Scientist: How does a small helical protein grip a surface that mixes greasy side chains with charged ones? This site, on a eukaryotic GTP-eEF1A C-terminal domain-containing protein, has valines and arginines on its strands and aromatic rings in its loops.

The target sequence is: MDFFLWGLKRGYVASNSKDDPAKVAASFTSQVVIMNHLGQIKNGYTPVLDCHTSHIAVKFSEILTKIDWRTGHEIEKEPKFLKNSEAAIINMTPTKPMVVEAYSAYPPLGRFAIRDMRQTVGVGVIKSVVKKDPSGAK

The starting binder, 75 residues long, is: PSREELGKMLLKEMIKLEKKSGGKIDPVEIKQNAISKVLKENGIEDSDEARKQLMMALVEYIIKHPEYVKKLLNQ

Folding the sequences together gives this model.
């Protein structure tokens, strides 16, 4: 219910404005497990992420590493695609302003479900965030 | 049970099912069966939302406890 309030309260009570550009992500890197997808997931895939109260389409800009979902160990660098039940480290670029945080810093803004065609495709957590630079970035 | 405890339970169940199968069962099937069992054992109604949250908890657990996960897998 109050997930948005948790985000403001936890991270930056002194900055409780949603229009603070320093909080909006330019990109972020996530660990993802694919739960339900019919085909192959490739770079450029743009599903909706459900993160806290955000429901924003996010581009899988680059699938960096296919990993063993159990250990987090690398299986393959720069895989061509992901299949159902596989896990990966993925660089993601939101298509609209999106406030997210690393899971370690603030779990409610650092975990998400991946939605496509009314199904949950997978789940993930954010490992790191590149924030937009308010001095020169959009 | 806490979100962290649920993630741990799912991890252990998936490892248990894989060992039982001798490593031959489809990872998708292992995941589905483990999720169903953990939800049932904890009195959680099986739904798309519950499955989503349990899988999130699993991923969260693995990230938070990498050394413990390695230990479980090396048994």
């Amino acid at each position: 219910m109050d997930f948005f309030l948790w985000g403001l309260k936890r991270g930056y009570v002194a900055s409780n404005s949603k229009d603070d550009p320093a909080k909006v992500a330019a990109s972020f890197t996530s660990q993802v497990v694919i739960m339900n997808h019919l085909g192959q997931i490739k770079n450029g895939y743009t599903p909706v992420l459900d993160c806290h109260t955000s429901h924003i389409a996010v581009k899988f800009s680059e699938i960096l590493t296919k990993i063993d979902w159990r250990t987090g160990h690398e299986i393959e660098k720069e895989p061509k695609f992901l299949k159902n039940s596989e896990a990966a480290i993925i660089n993601m670029t939101p298509t609209k302003p999106m406030v997210v945080e690393a899971y370690s810093a603030y779990p409610p803004l650092g975990r998400f479900a991946i939605r496509d065609m009314r199904q949950t495709v997978g789940v993930g957590v954010i490992k790191s965030v590149v924030k937009k630079d308010p001095s020169g970035a959009k | 049970p806490s979100r962290e405890e649920l993630g741990k339970m799912l991890l252990k169940e998936m490892i248990k099912l894989e060992k039982k199968s001798g490593g031959k069962i489809d990872p998708v099937e292992i995941k589905q069966n483990a999720i169903s069992k953990v939800l049932k054992e904890n009195g959680i109604e099986d739904s798309d939302e519950a499955r989503k949250q349990l899988m999130m908890a699993l991923v969260e657990y693995i990230i938070k406890h990498p050394e413990y996960v390695k230990k479980l897998l090396n048994q």

Colleague: Mostly through helix 3, which lays methionines and a valine across the target's Val33, Met35, Val123 and Val125. All structures and binding effects here are computed, not measured, and may be mistaken.

Scientist: Does binding get worse or better with the binder change p.Lys64Glu?

Colleague: Better, most likely. Lys64, on helix 3, rests against the target's Tyr103; glutamate keeps that contact and adds a hydrogen bond, which may explain the gain. The binder's Glu60 loses its own hydrogen bond to that tyrosine, and its Arg3 stops touching the target's Arg111. This mutant becomes the best design so far.

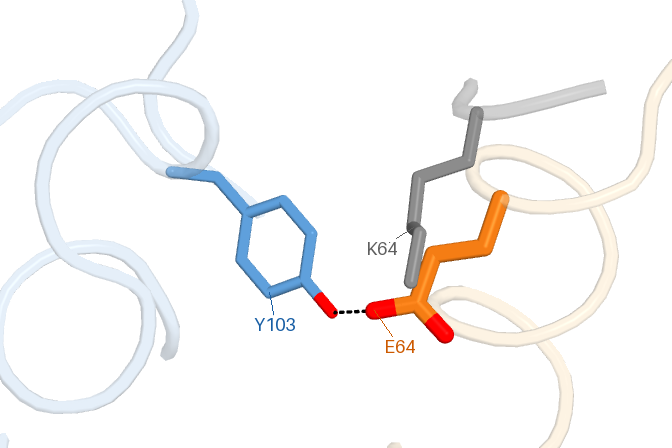
The p.Lys64Glu change beside target Tyr103, with the old side chain gray, the new one orange and target residues blue. These views use one predicted model apiece and draw its polar contacts as dashes; only those that persist from model to model count as bonds in the text.

Scientist: How does p.Asp48Thr alter the way the binder recognises the target?

Colleague: Predicted recognition worsens. Asp48, on helix 3, forms a salt bridge with the target's Arg115 and a hydrogen bond with its Thr120. Threonine has no charge to offer the arginine, a plausible cause, though the mutant cannot be placed reliably. Aspartate stays.

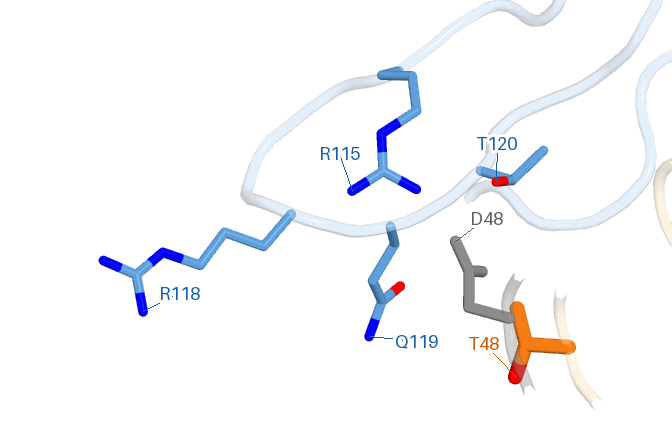
The p.Asp48Thr change near target Arg115 and Thr120.

Scientist: Is p.Asp48Trp tolerated without loss of affinity?

Colleague: No, predicted affinity falls sharply, and the change is dropped. The modelled position is uncertain, but a bulky indole seems ill suited to replacing a small carboxylate beside the target's Arg115 and Thr120.

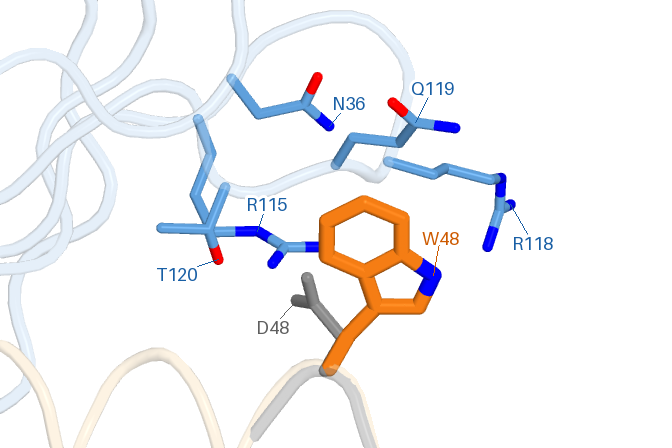
The p.Asp48Trp change superposed near target Arg115, Gln119 and Thr120.

Scientist: Is binding worse or better with p.Asp48Tyr?

Colleague: Much worse, most likely, so it is also set aside. Tyrosine's hydroxyl can form hydrogen bonds, but it is neutral and sits at the far end of a large ring. No dependable arrangement emerges to show what replaces aspartate's contacts.

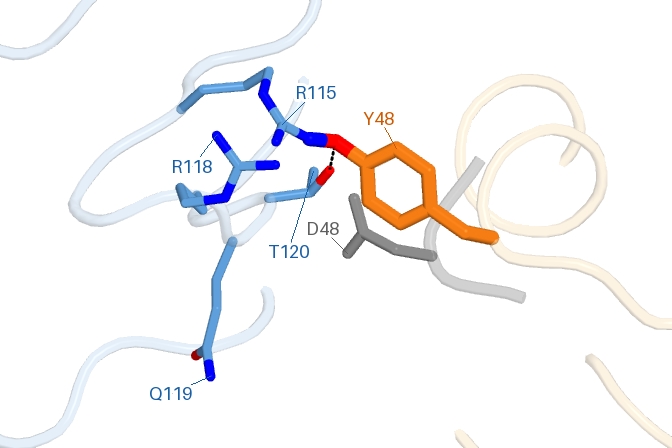
The p.Asp48Tyr change near target Arg115, Arg118 and Thr120.

Scientist: What does p.Ile63Arg do to recognition?

Colleague: It worsens greatly in the prediction. In the best design so far, Ile63 on helix 3 nestles against the target's Tyr103 and Val125. Arginine presumably brings a charge where hydrocarbon fits, although the mutant's placement is too doubtful to confirm that. Isoleucine remains.

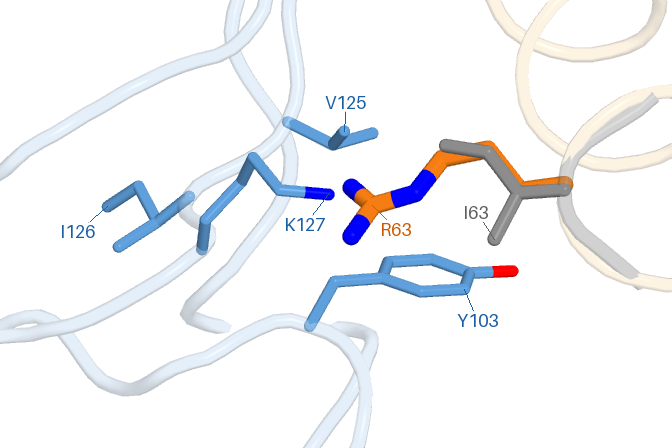
The p.Ile63Arg change superposed near target Tyr103 and Val125.

Scientist: Does affinity survive p.Asp48Asn?

Colleague: No, some predicted affinity is lost, so Asp48 is retained. Again there is no trustworthy model of the contacts. Asparagine is almost aspartate's shape without its charge, which suggests that the salt bridge to the target's Arg115 matters. Bulk seems an additional cost, since the aromatic replacements fare worse than the small ones.

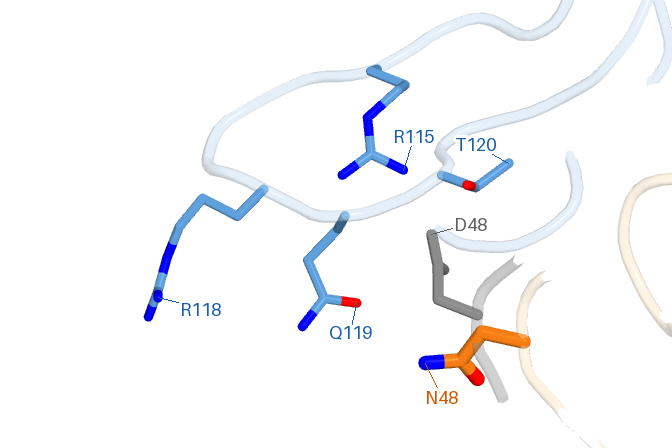
The p.Asp48Asn change near target Arg115 and Thr120.

Scientist: Which way does binding go with p.Glu64Tyr?

Colleague: Worse, most likely. Glu64 touches and hydrogen-bonds to the target's Tyr103. Aromatic rings can stack, but this mutant gives no convincing arrangement in which to look for that. Glutamate, favored over both lysine and tyrosine, stays.

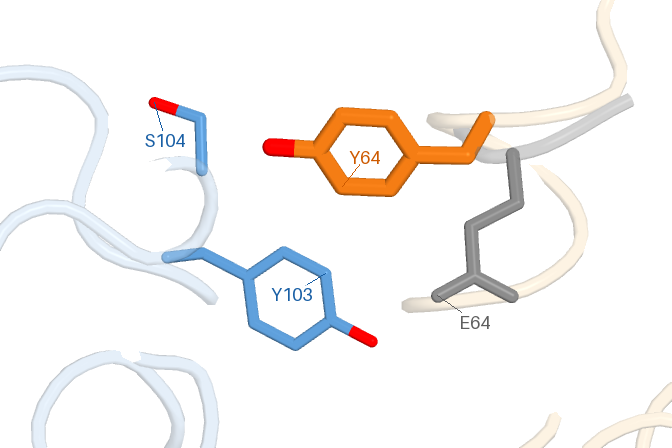
The p.Glu64Tyr change beside target Tyr103 and Ser104.

Scientist: How does p.Lys31Gln affect recognition?

Colleague: Predicted recognition improves. Lys31, on helix 2, hydrogen-bonds to the target's Ser85 and the backbone of its Ile34. Glutamine only brushes those residues and the target's Val33 and Met35, so the contacts do not explain the gain. The change is carried forward.

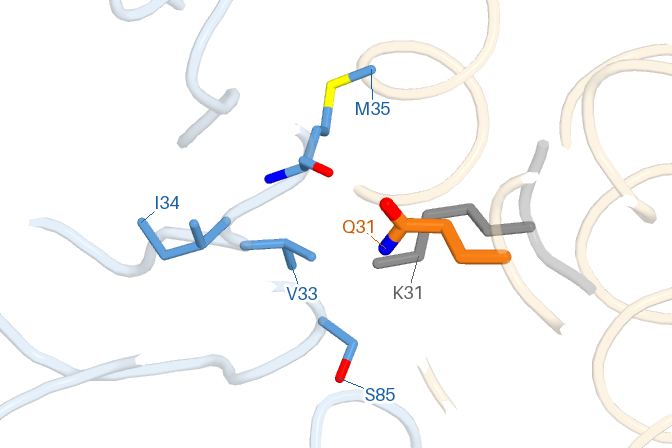
The p.Lys31Gln change near target Val33, Ile34, Met35 and Ser85.

Scientist: Is p.Leu58Ala tolerated?

Colleague: Yes, and predicted affinity even improves. Both leucine and alanine at this helix 3 position touch the target's Trp69. With alanine, the binder's Met55 and Val59 also reach that ring, while its Leu11 moves from the tryptophan to the target's Arg70. A smaller side chain may let the ring settle against more of the helix. This is now the best design so far.

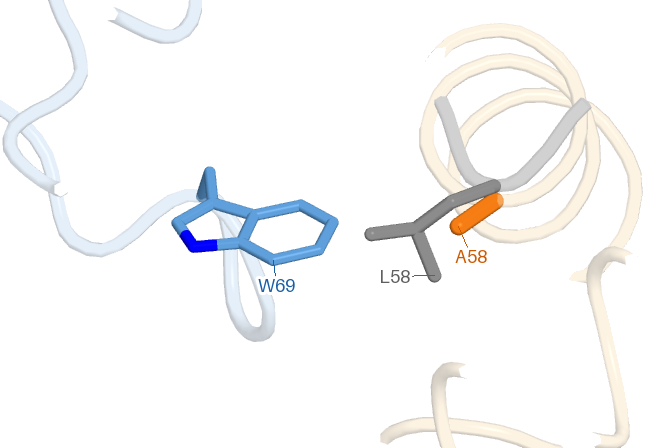
The p.Leu58Ala change beside target Trp69.

Scientist: Does p.Glu18Gln make binding worse or better?

Colleague: Far worse, most likely. Glu18, on helix 1, forms a salt bridge with the target's Arg70. The mutant docks differently, with glutamine just grazing the target's Asn36 and Asn84. The charge pair may help fix the binder's orientation, and Glu18 is kept.

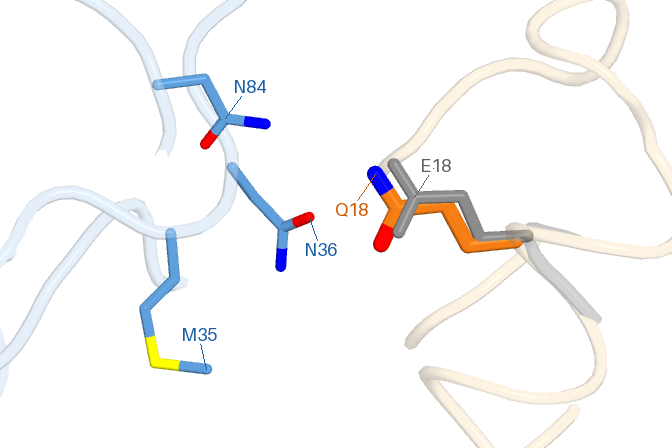
The p.Glu18Gln change in superposed models, near target Met35, Asn36 and Asn84.

Scientist: How does recognition respond to p.Arg51Val?

Colleague: It is predicted to worsen severely. Arg51, on helix 3, has only a glancing contact with the target's Met35. Valine meets the target's Trp69, but with the whole binder sitting differently. So faint an original contact cannot account for the loss. Arginine stays.

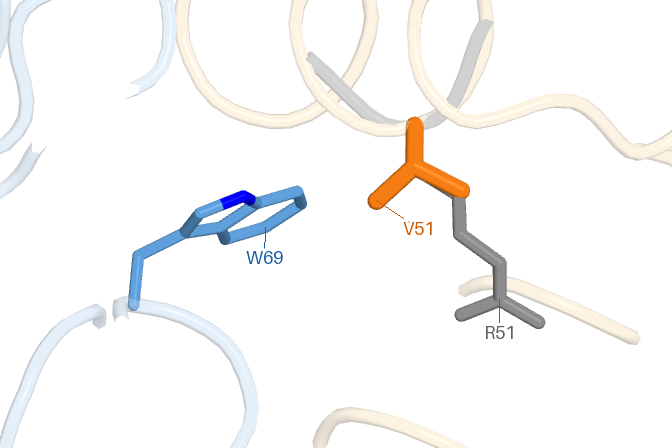
The p.Arg51Val change in superposed models, beside target Trp69.

Scientist: Is p.Glu60Gln tolerated without loss of affinity?

Colleague: No, the predicted loss is large. Glu60, on helix 3, leans on the target's Tyr103 and forms a salt bridge with its Arg111; glutamine holds no lasting contact. The binder shifts, separating its Leu11 from the target's Arg70, its Ala58 from Trp69, and its Asp48 from the Thr120 backbone. The charge may steady this particular design, which keeps its glutamate.

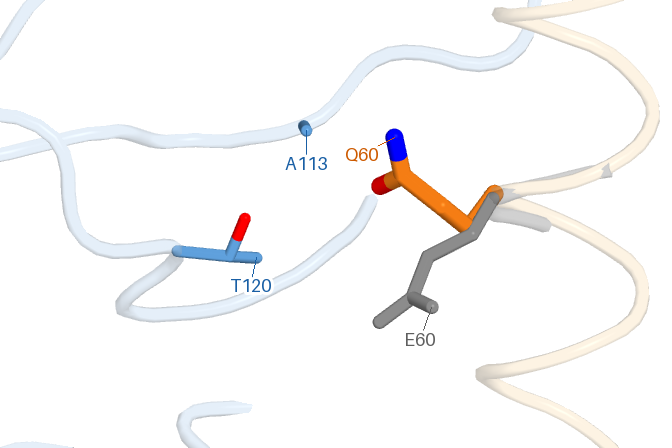
The p.Glu60Gln change in superposed models, with target Ala113 and Thr120.

Scientist: Is binding worse or better with p.Val28Ala?

Colleague: Better, most likely. Valine and alanine at this helix 2 position both touch the target's Asn84, so the contacts offer no explanation. Alanine does generally suit a helix better than branched valine, which might contribute. The change joins the best design so far.

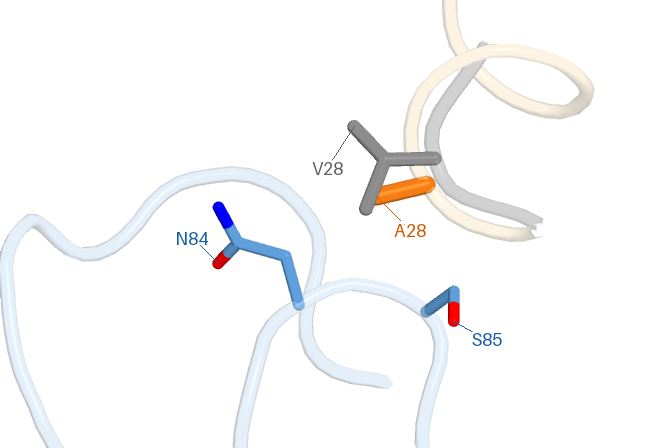
The p.Val28Ala change near target Asn84 and Ser85.

Scientist: How do p.Arg3Lys and p.Ile62Val together alter recognition?

Colleague: Predicted recognition improves. On helix 1, lysine still leaves a positive charge near the target's Arg111. On helix 3, valine keeps isoleucine's contacts with the target's Trp69 and Arg70. Elsewhere, the binder's Leu11 regains the tryptophan, its Gln31 hydrogen-bonds to the target's Ile34 backbone, and its Glu60 recovers the hydrogen bond to the target's Tyr103. Both changes are kept, and neither can take the credit alone.

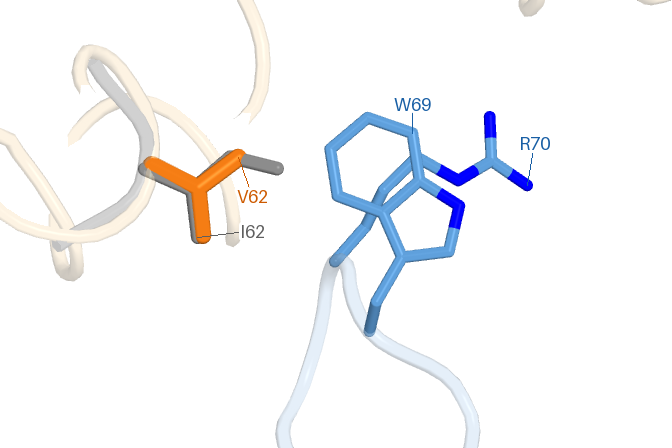
The p.Ile62Val change beside target Trp69 and Arg70.

Scientist: In this background, is p.Glu60Gln tolerated?

Colleague: Yes, with predicted affinity about unchanged. Glutamine gives up the salt bridge to the target's Arg111 and the hydrogen bond to its Tyr103, but still lies against that ring, while the binder's Val69 gains contact with the target's Arg70. Perhaps the intervening changes make the binder less dependent on this charge. With no gain, Glu60 stays.

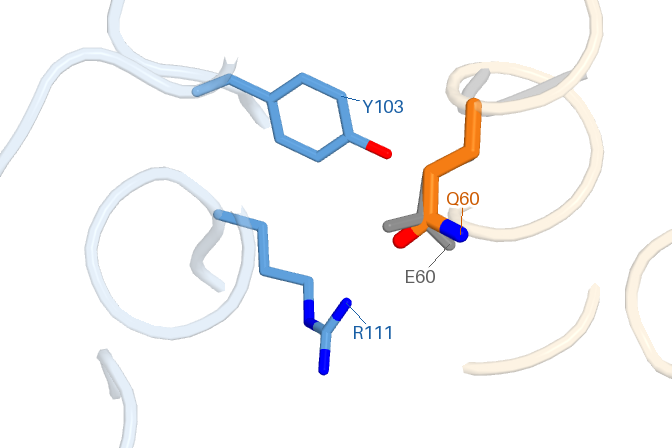
The p.Glu60Gln change near target Tyr103 and Arg111.

Scientist: Does binding get worse or better with p.Val62Glu?

Colleague: Much worse, most likely. Val62 sits against the target's Trp69 and Arg70. Glutamate does find a salt bridge, but with the target's Arg111, beside its Leu109, in a different docking arrangement. A carboxylate probably suits the tryptophan's face poorly, so valine remains.

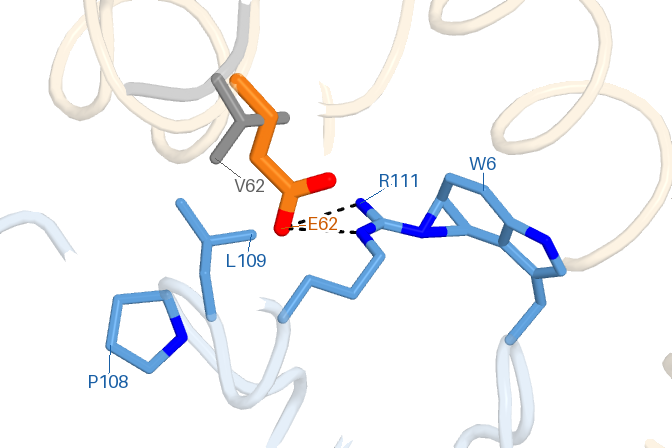
The p.Val62Glu change in superposed models, near target Leu109 and Arg111.

Scientist: How does p.Lys3Glu alter recognition?

Colleague: Predicted recognition is essentially unchanged. Reversing the charge removes a potential repulsion from the target's Arg111, but glutamate rests against the target's Phe4 and forms no salt bridge. That repulsion apparently costs little, and Lys3 is retained.

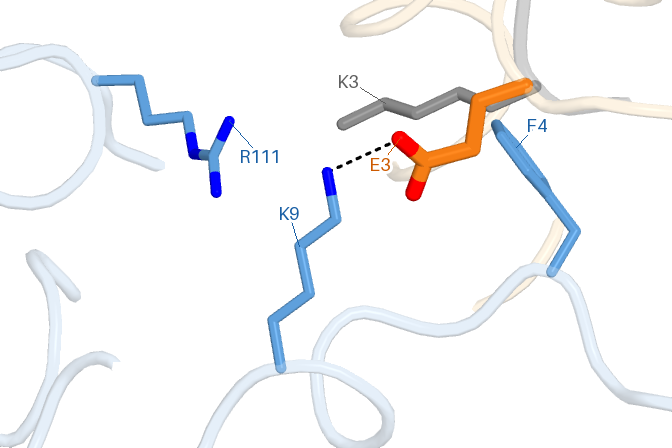
The p.Lys3Glu change near target Phe4, Lys9 and Arg111.

Scientist: Which design comes out best overall?

Colleague: The one combining p.Arg3Lys, p.Val28Ala, p.Lys31Gln, p.Leu58Ala, p.Ile62Val and p.Lys64Glu. It is predicted to bind far better than the start, and its interface is modelled with confidence.

Its sequence is: PSKEELGKMLLKEMIKLEKKSGGKIDPAEIQQNAISKVLKENGIEDSDEARKQLMMAAVEYVIEHPEYVKKLLNQ

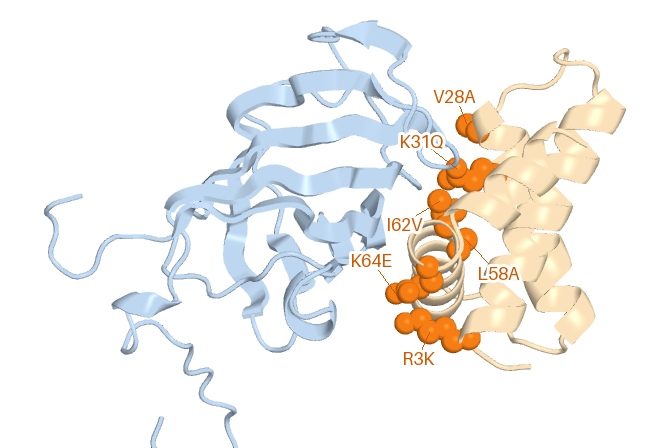
The whole final complex, with the target pale blue, the binder pale orange and side chains that differ from the start as orange spheres.

Scientist: So what does this target want from a binder?

Colleague: The predictions favor a nonpolar face on helix 3, bordered by acids. The binder's Met55 and Met56 cover the target's Val123, and its Ile63 meets Tyr103 and Val125. Around the target's Trp69, they favor compact hydrocarbon at binder positions 58, 59 and 62, supported by Leu11 and Met14 from helix 1.

Among the binder's acids, Asp48 pairs with the target's Arg115, Glu18 with its Arg70, and Glu64 hydrogen-bonds to its Tyr103. The binder's Glu60 pairs with the target's Arg111, though the need for that charge depends on the background. On helix 2, alanine at 28 and glutamine at 31 are preferred, while position 3 accepts either charge.

The predictions argue against neutralising binder positions 18 or 48, putting aromatic rings at 48 or 64, and placing glutamate at 62 or arginine at 63. They also favor keeping the binder's Arg51 over valine, however little of the target it touches.